Shaping an antibody against a (2Fe-2S) ferredoxin domain

The surface this antibody covers is mostly helical, with loops around its edges. It belongs to a (2Fe-2S) ferredoxin domain-containing protein from Comamonadaceae, and it mixes acidic side chains and arginines with nonpolar patches.

Target sequence: MKLETFKFKRIVVVCADCEDRSDGPRHLSSKSATKELRRLSADSPVRARVTRTRCLGLCPHKALAAVALGESLPAMSAEMDDEADLRVLARYAFGPDGVKR

Starting antibody variable domains: VH: QVQLVQSGAEVKKPGASVKVSCKAFGYTFTVYIIHWVRQAPGQGLEWVGWIGWSSGNANYAQKFQGRVTMTRDTSISTAYMELSRLRSDDTAVYYCAREEGVSTFLSIWGQGTMVTVSS VL: DIQMTQSPSSVSASVGDRVTIACRASESSFSYLNWYQQRPGKAPQLLIYANSYLQSGVPSRFSGSGSGTDFTLTINSLQPEDFATYYCQQLVYKTSTFGGGTKLEIK

This is the structural model for those sequences.
């Protein structure tokens, strides 16, 4: 096996399990948040991938967990309650100048 | 294709409240934000606040905190802004606008609603 | 809330001139700046988003630049239809602020 350069420079991973908790998110679903983040990733100057995953170990109270990471992008976790939080994460991961965040 | 259509002009006395509506037409996402921006006659644009469509959460400019309430009714695709304890300097055109993209620009605007506050 | 200072408040120029409008934020926020054009009696229209990106349909004579606290809008060959008021706008965290506006008058 050989290692190859991954084509996506930005990855956002959204917890699929958060909404199964009794204290899970009230305003965002994992599916709708993922769909919106994918739409926003089209504004990214670099190739980005948005996916869902099993529990990230973050278990935020009344919020949806996600992680953003990538080439020259420090890994950051987010606990998203609403649309504005989702856009904060998107600006970090996908913005035209995203590497400065 | 996406349009924002606002309610008609209002005339109010000082101390009253006004509720302006903004109805969205066309295809819309379930996770978007509506902003409210006002403009007094001959003056510049002033941001009032925003409301999240899915959450119903709102955030207001400090100047309006305690006097403004933003709501929405998802069943009729309509957002609302209510401003209470009206003063004459609240006389303005009130716009709704939809936030787009990661840079949070406002590319879709309603036609505006004139609110006049006079004694 | 961040304060946005826009200058000049008005400018008078001739067709074909190069005009530069400045917008300064009271602090750096790692946020994006947007520019709007507003004709009398009309809702504002987006010109520039994310500091420097042209909105669809906007002529290439418009350009935006800057980062941090200092931003500019430039019109490189002023046309009669560019008579309007121009606003900068920035969203920082969850709050938004507009600049005071620049009225561009054509001689």
């Amino acid at each position: 096996m050989k290692l190859e350069t991954f084509k996506f420079k930005r990855i956002v991973v959204v917890c699929a399990d958060c909404e199964d908790r009794s204290d899970g998110p009230r305003h965002l679903s994992s599916k709708s948040a993922t769909k919106e983040l994918r739409r926003l990733s089209a504004d990214s100057p670099v190739r980005a991938r948005v996916t869902r995953t099993r529990c990230l170990g973050l278990c935020p109270h009344k919020a949806l967990a996600a992680v953003a990471l990538g080439e020259s992008l420090p890994a950051m976790s987010a606990e998203m309650d609403d649309e504005a939080d989702l856009r904060v994460l998107a600006r970090y991961a996908f913005g035209p100048d995203g590497v400065k965040r | 294709q996406v349009q924002l259509v606002q309610s008609g002009a209002e005339v109010k006395k000082p101390g009253a409240s006004v509720k302006v509506s903004c109805k969205a037409f066309g295809y819309t996402f379930t996770v978007y934000i509506i902003h409210w921006v006002r403009q007094a006659p001959g003056q510049g644009l002033e941001w009032v606040g925003w409301i999240g469509w899915s959450s119903g959460n709102a955030n207001y400019a400090q100047k309006f905190q305690g006097r403004v309430t933003m709501t929405r009714d998802t069943s009729i695709s309509t957002a609302y802004m209510e401003l209470s304890r009206l003063r004459s300097d609240d006389t303005a055109v009130y716009y709704c606008a939809r936030e787009e993209g990661v840079s949070t620009f406002l590319s879709i605007w309603g036609q505006g609603t004139m609110v006049t506050v006079s004694s | 809330d961040i304060q946005m200072t826009q200058s000049p408040s008005s400018v008078s120029a001739s067709v074909g001139d190069r005009v530069t409008i400045a917008c300064r934020a009271s602090e750096s926020s790692f946020s994006y700046l947007n520019w709007y054009q507003q004709r009398p009696g009309k809702a504002p229209q987006l010109l520039i988003y994310a500091n420097s990106y042209l909105q669809s349909g906007v002529p290439s004579r418009f350009s935006g630049s800057g980062s941090g606290t200092d931003f500019t809008l430039t019109i490189n060959s002023l046309q009669p239809e560019d008579f309007a008021t121009y606003y900068c706008q920035q969203l920082v965290y969850k709050t938004s602020t507009f600049g005071g506006g620049t009225k561009l008058e054509i001689k």

Numbering runs sequentially along each chain and follows no antibody scheme. Nothing here is measured in a lab: structures and outcomes alike come from computer prediction. Each candidate mutates the working design, the best so far, and replaces it only by ranking better.

What happens with heavy-chain Ser55Thr and Glu99Leu plus light-chain Phe30Ala? Prediction: the candidate ranks far worse. In the working design, Ser55 hydrogen-bonds to target His27 and Glu83, Glu99 forms a salt bridge with target Arg87, and Phe30 rests against target Arg101. Leucine removes the charge and alanine the ring, but no reliable binding arrangement emerges to show which matters.

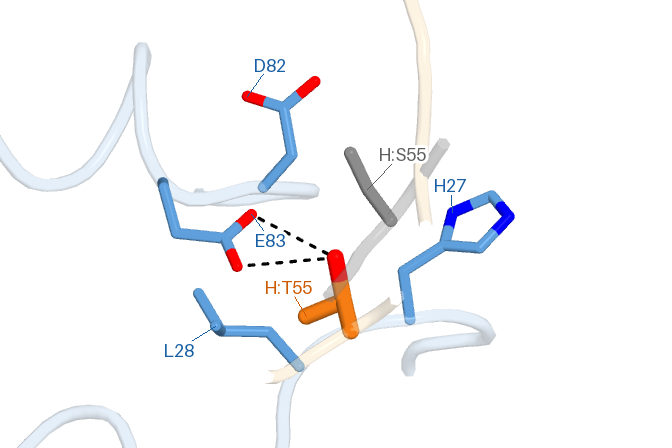
Heavy-chain Ser55Thr near target His27, Asp82 and Glu83, with the old side chain gray, the new one orange and target residues blue. Dashes in these pictures mark polar contacts in a single prediction; a bond that most other predictions lack is treated as absent in the text.

How about heavy-chain Val31Glu with light-chain Phe30Gln and Tyr93Glu? Prediction: binding is sharply reduced. Val31 lies against target Glu36 and Glu83, so an acid here may be repelled. The light chain also loses two aromatic rings, and the new contacts are too uncertain to separate these effects.

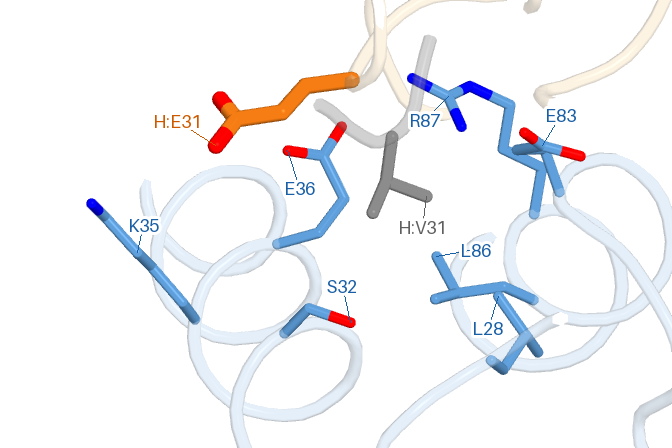
Heavy-chain Val31Glu, overlaid on the earlier complex near target Glu36, Glu83 and Arg87.

What does heavy-chain Glu99Gln do alone? Prediction: it ranks far worse. Glutamine keeps roughly the shape of glutamate but lacks its charge, and the antibody no longer finds a dependable position. The salt bridge to target Arg87 therefore appears to be an anchor.

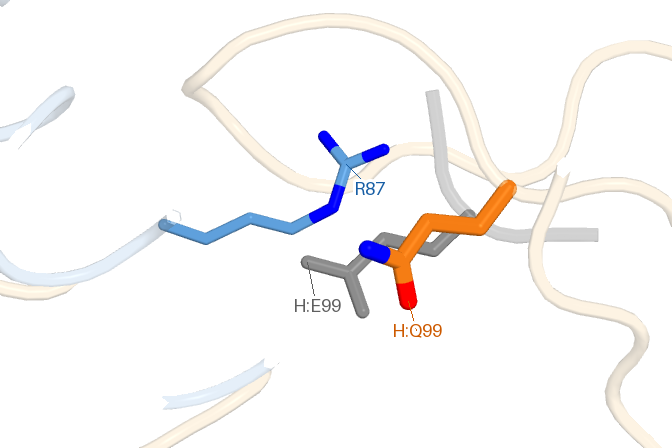
Heavy-chain Glu99Gln beside target Arg87.

What follows from heavy-chain Phe29Tyr, Ser54Arg and Asn57Pro? Prediction: binding is greatly reduced. Beforehand, Phe29 contacts target Arg39, Ser54 hydrogen-bonds to the backbone of target His27, and Asn57 to target Asp81 and Asp82. Proline cannot donate those bonds and arginine may crowd the loop, though there is no trustworthy structure to check against.

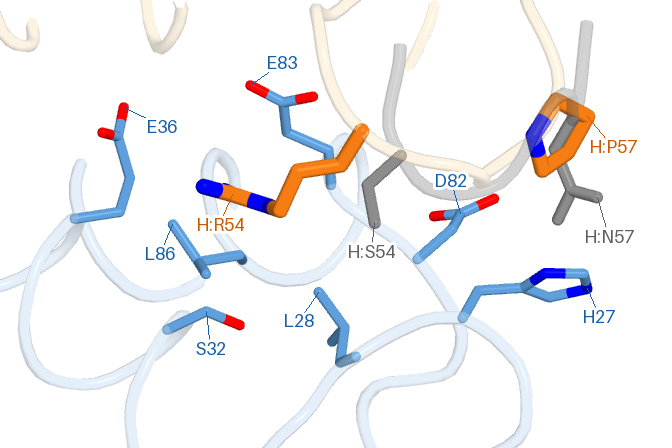
Heavy-chain Asn57Pro and Ser54Arg near target His27, Asp82 and Glu83.

How do heavy-chain Val31Thr and Tyr32Phe fare with light-chain Leu91Tyr? Prediction: the combination ranks worse. Threonine adds polarity where Val31 meets target Glu36 and Glu83. Heavy-chain Tyr32 only grazes the target, as does light-chain Leu91, and with the new placement unresolved, the contacts do not explain the loss.

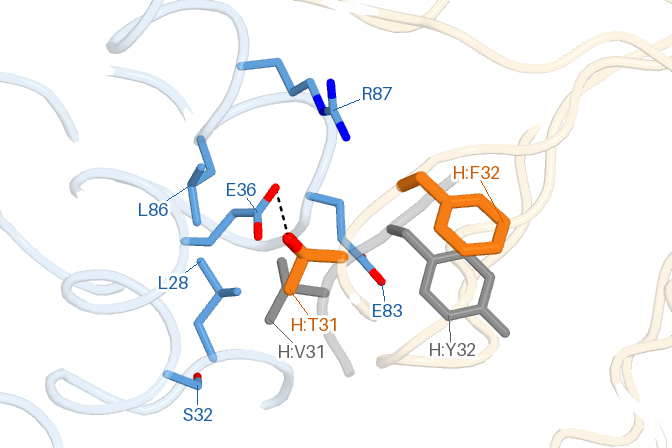
Heavy-chain Val31Thr and Tyr32Phe near target Glu36, Glu83 and Arg87.

What about heavy-chain Ser55Gly and Val102Pro? Prediction: this pair ranks far worse. Glycine removes the hydroxyl that bonds to target Glu83. Val102 nestles among target Leu40, Ala90 and Phe94, with a backbone hydrogen bond to target Asp43 that proline could disrupt. Either mutation might be why the complex becomes uncertain.

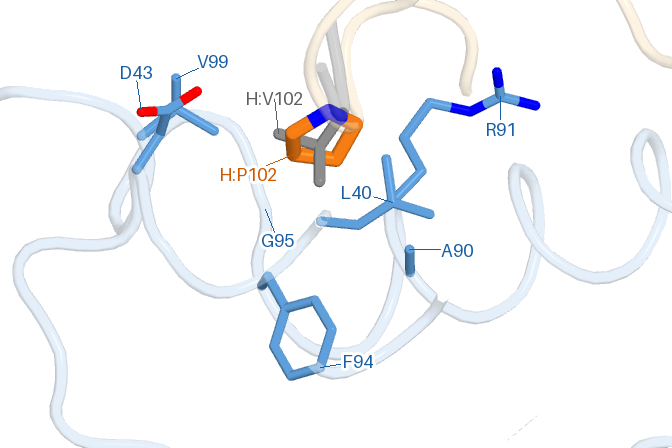
Heavy-chain Val102Pro among target Leu40, Asp43, Ala90 and Phe94.

Where do heavy-chain Asn57Ser, Gly101Leu and Val102Thr lead? Prediction: binding is reduced. Serine may fall short of target Asp81 and Asp82, leucine adds bulk beside target Leu40 and Asp43, and threonine brings a hydroxyl to a largely nonpolar patch. Without a convincing bound structure, these remain possible causes.

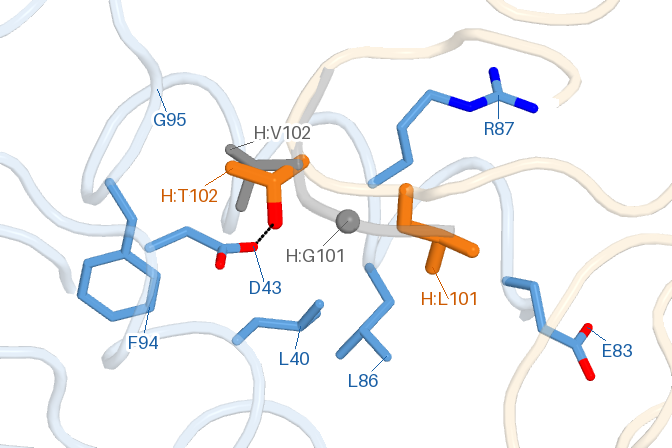
Heavy-chain Val102Thr and Gly101Leu near target Leu40, Asp43 and Phe94.

What comes of heavy-chain Trp53Pro and Ser54Asn with light-chain Tyr32Phe? Prediction: the candidate ranks better and becomes the working design. Pro53 gives up a backbone hydrogen bond to target Glu83, while Asn54 keeps serine's bonds to target His27 and Glu83. Phe32 stays against target Gly95 and Pro96 but loses target Arg91 and Asp97.

Elsewhere, light-chain Tyr93 and Lys94 gain contact with target Val88, and heavy-chain Val31 loses packing. Proline may stiffen its loop in a useful shape, but the local contacts do not explain the gain, and no single mutation can be credited.

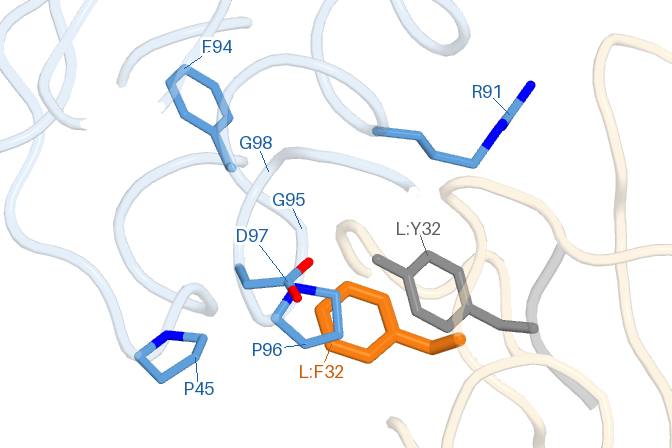
Light-chain Tyr32Phe near target Gly95, Pro96 and Asp97.

How does heavy-chain Gly52Asn do alongside light-chain Tyr93Ser? Prediction: it ranks far worse. Tyr93 leans on target Val88, a contact serine is probably too small to keep. Gly52 skims target Glu83 and may have little room for a side chain. The resulting geometry is unclear.

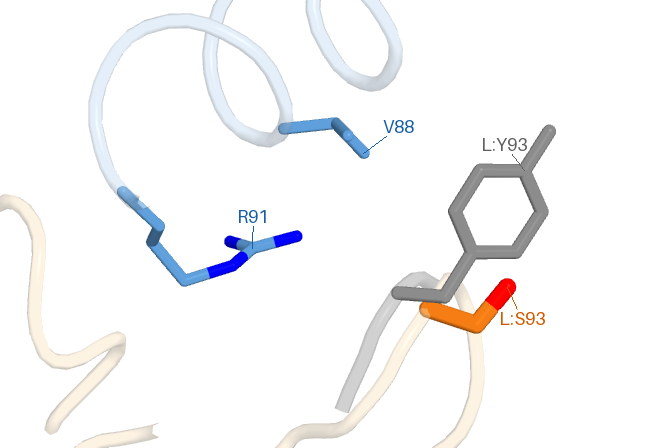
Light-chain Tyr93Ser, overlaid on the earlier complex near target Val88 and Arg91.

What is the effect of heavy-chain Ile33Tyr and Thr104Ala? Prediction: binding is reduced. Ile33 sits against target Glu83 and Ala84; tyrosine bonds to the Ala84 backbone and reaches target Arg87. However, heavy-chain Asn54 and Ser55 lose contacts with target His27, suggesting that the larger ring displaces their loop. Ala104 retains little of threonine's contact with target Arg91.

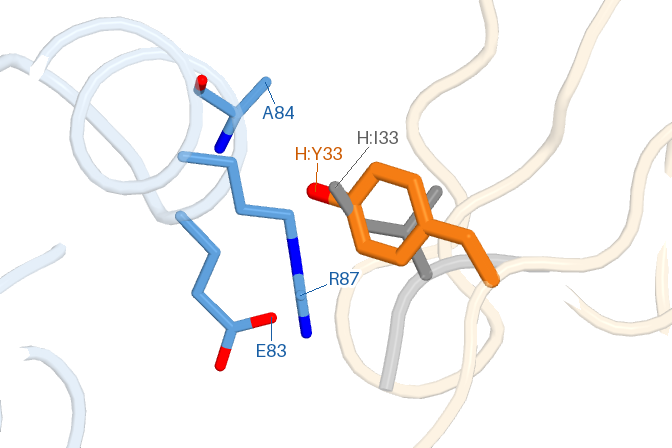
Heavy-chain Ile33Tyr beside target Glu83, Ala84 and Arg87.

What if heavy-chain Asn54Tyr joins light-chain Phe30Asn? Prediction: binding is essentially unchanged, so the working design stays. Tyr54 trades a hydrogen bond to target His27 for packing against it. Light-chain position 30 leaves target Tyr92 and Lys100 for target Gly95 and Asp97, bonding to the latter's backbone. These exchanges may roughly cancel.

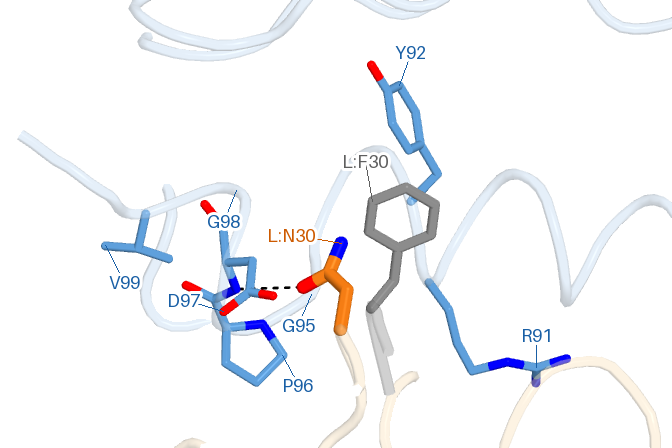
Light-chain Phe30Asn near target Tyr92, Gly95 and Asp97.

How do heavy-chain Glu99Gln and Gly101Glu perform with light-chain Ser29Asp? Prediction: they rank far worse. No clear complex forms in the model, and losing the salt bridge to target Arg87 is again a likely cause. Gly101, whose backbone bonds to that arginine, also gains bulk, while Ser29 has no consistent contact to lose.

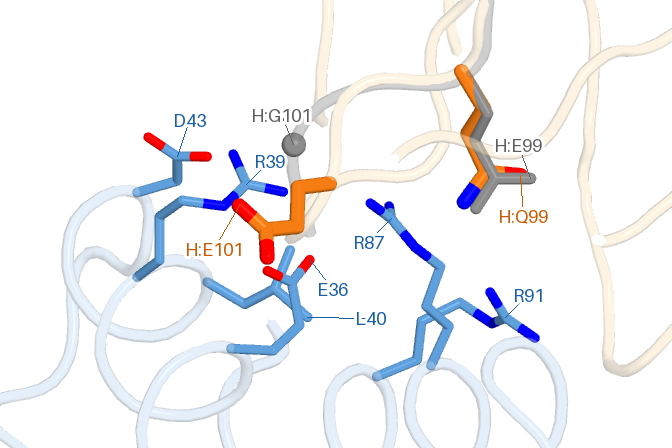
Heavy-chain Gly101Glu and Glu99Gln, overlaid on the earlier complex near target Leu40, Asp43 and Arg87.

And heavy-chain Gly52Tyr, Pro53Arg and Glu99His? Prediction: binding is strongly reduced. Large side chains replace two small ones that brush target Glu83, and histidine cannot offer target Arg87 a negative charge. Crowding and the missing charge could both contribute, although the new contacts cannot be assigned.

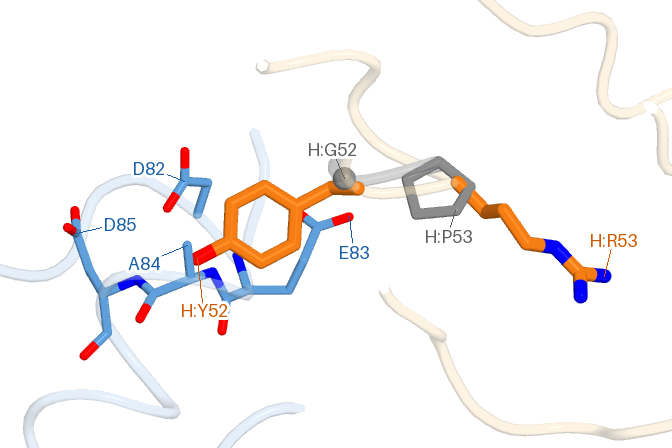
Heavy-chain Gly52Tyr and Pro53Arg, overlaid on the earlier complex near target Asp82, Glu83 and Ala84.

What results from heavy-chain Gly101Arg with light-chain Phe30Ile? Prediction: the candidate ranks far worse. Gly101 bonds through its backbone to target Arg87, where another arginine could bring crowding and repulsion. Isoleucine also removes the ring lying against target Tyr92 and Lys100. The antibody's placement is left in doubt.

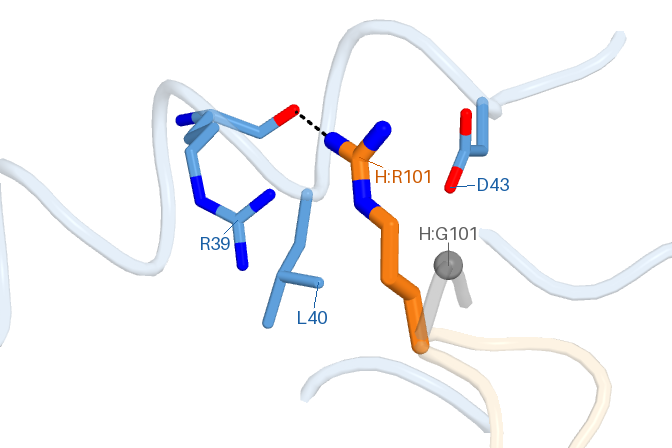
Heavy-chain Gly101Arg near target Arg39, Leu40 and Asp43.

How about heavy-chain Ile33Phe, Glu99Asp and Gly101Trp? Prediction: binding is greatly reduced. Aspartate keeps the charge but may be too short to reach target Arg87. The new rings could also crowd the area around target Ala84 and Arg87, so this poorly defined complex does not isolate side-chain length.

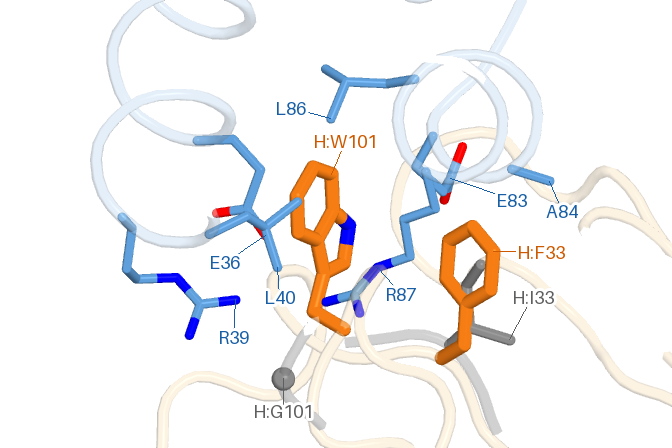
Heavy-chain Gly101Trp and Ile33Phe, overlaid on the earlier complex near target Leu40, Ala84 and Arg87.

What does light-chain Phe32Tyr do alone? Prediction: binding is improved, and this return to the starting residue is carried forward. The ring keeps target Gly95 and Pro96, adds target Pro45 and Phe94, and now hydrogen-bonds to the Phe94 backbone. Since a hydroxyl is the only difference, that bond plausibly helps seat the ring. Light-chain Phe30 and Tyr53 also gain contact with target Arg91 and Pro45, respectively.

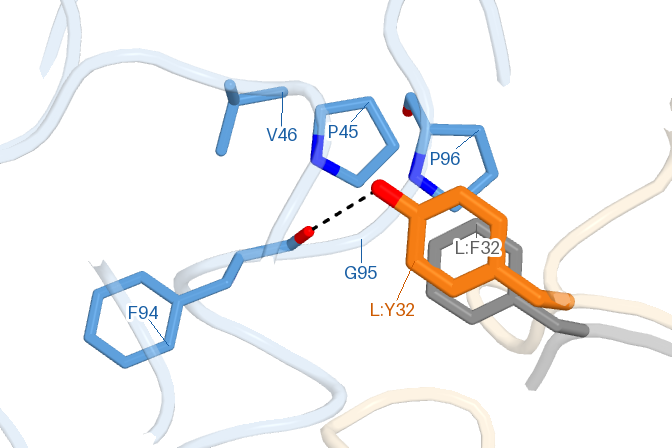
Light-chain Phe32Tyr among target Pro45, Phe94, Gly95 and Pro96.

What happens with heavy-chain Asn54Ser and Thr104Ala? Prediction: the pair ranks better and enters the working design. Ser54 keeps the backbone bond to target Glu83 but loses the bond to target His27. Ala104 largely withdraws from target Arg91, which heavy-chain Val102 now contacts. Smaller side chains may permit a closer fit, though neither mutation is tested alone.

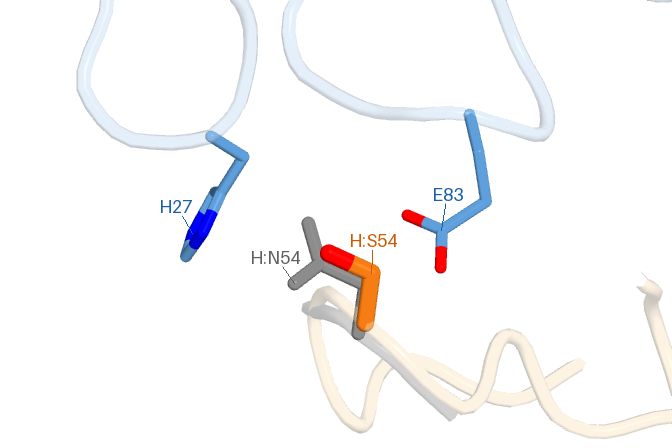
Heavy-chain Asn54Ser beside target His27 and Glu83.

This candidate is the best overall and ranks far better than the start, with a confidently modelled interface. Because two positions return to their starting residues, it differs only by heavy-chain Trp53Pro and Thr104Ala.

Final sequences: VH: QVQLVQSGAEVKKPGASVKVSCKAFGYTFTVYIIHWVRQAPGQGLEWVGWIGPSSGNANYAQKFQGRVTMTRDTSISTAYMELSRLRSDDTAVYYCAREEGVSAFLSIWGQGTMVTVSS VL: DIQMTQSPSSVSASVGDRVTIACRASESSFSYLNWYQQRPGKAPQLLIYANSYLQSGVPSRFSGSGSGTDFTLTINSLQPEDFATYYCQQLVYKTSTFGGGTKLEIK

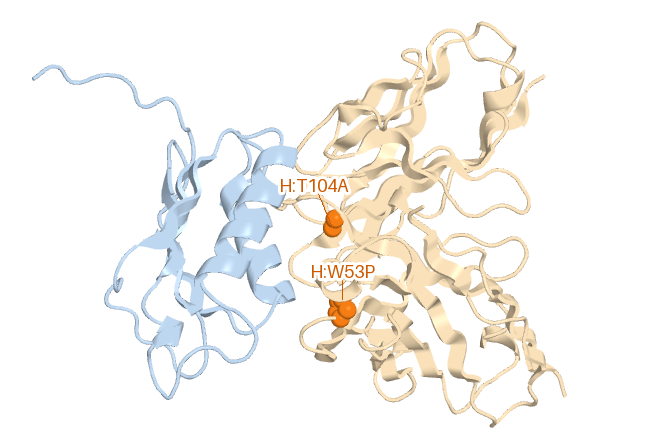
The whole final complex, with the target pale blue, the antibody pale orange and side chains that differ from the start as orange spheres.

Against this target, the predictions favor a negatively charged glutamate at heavy-chain 99, facing target Arg87, and a tyrosine at light-chain 32, bonding to the backbone of target Phe94. Single mutations support both. They also favor heavy-chain Pro53 and Ala104 as a pair.

The remaining preferences rest on modelled contacts and combined mutations. Small polar heavy-chain Ser54, Ser55 and Asn57 meet the acidic patch at target Asp82 and Glu83. Compact nonpolar heavy-chain Ile33 and Val102 cover target Ala84 and Phe94, respectively. Aromatic light-chain Phe30 and Tyr93 lie along target Val88, Arg91 and Tyr92, while light-chain Lys94 pairs with target Asp85. The predictions argue most clearly against neutralizing heavy-chain Glu99, and more tentatively against adding bulk at heavy-chain 33, 52 or 101 or putting proline or threonine at heavy-chain 102.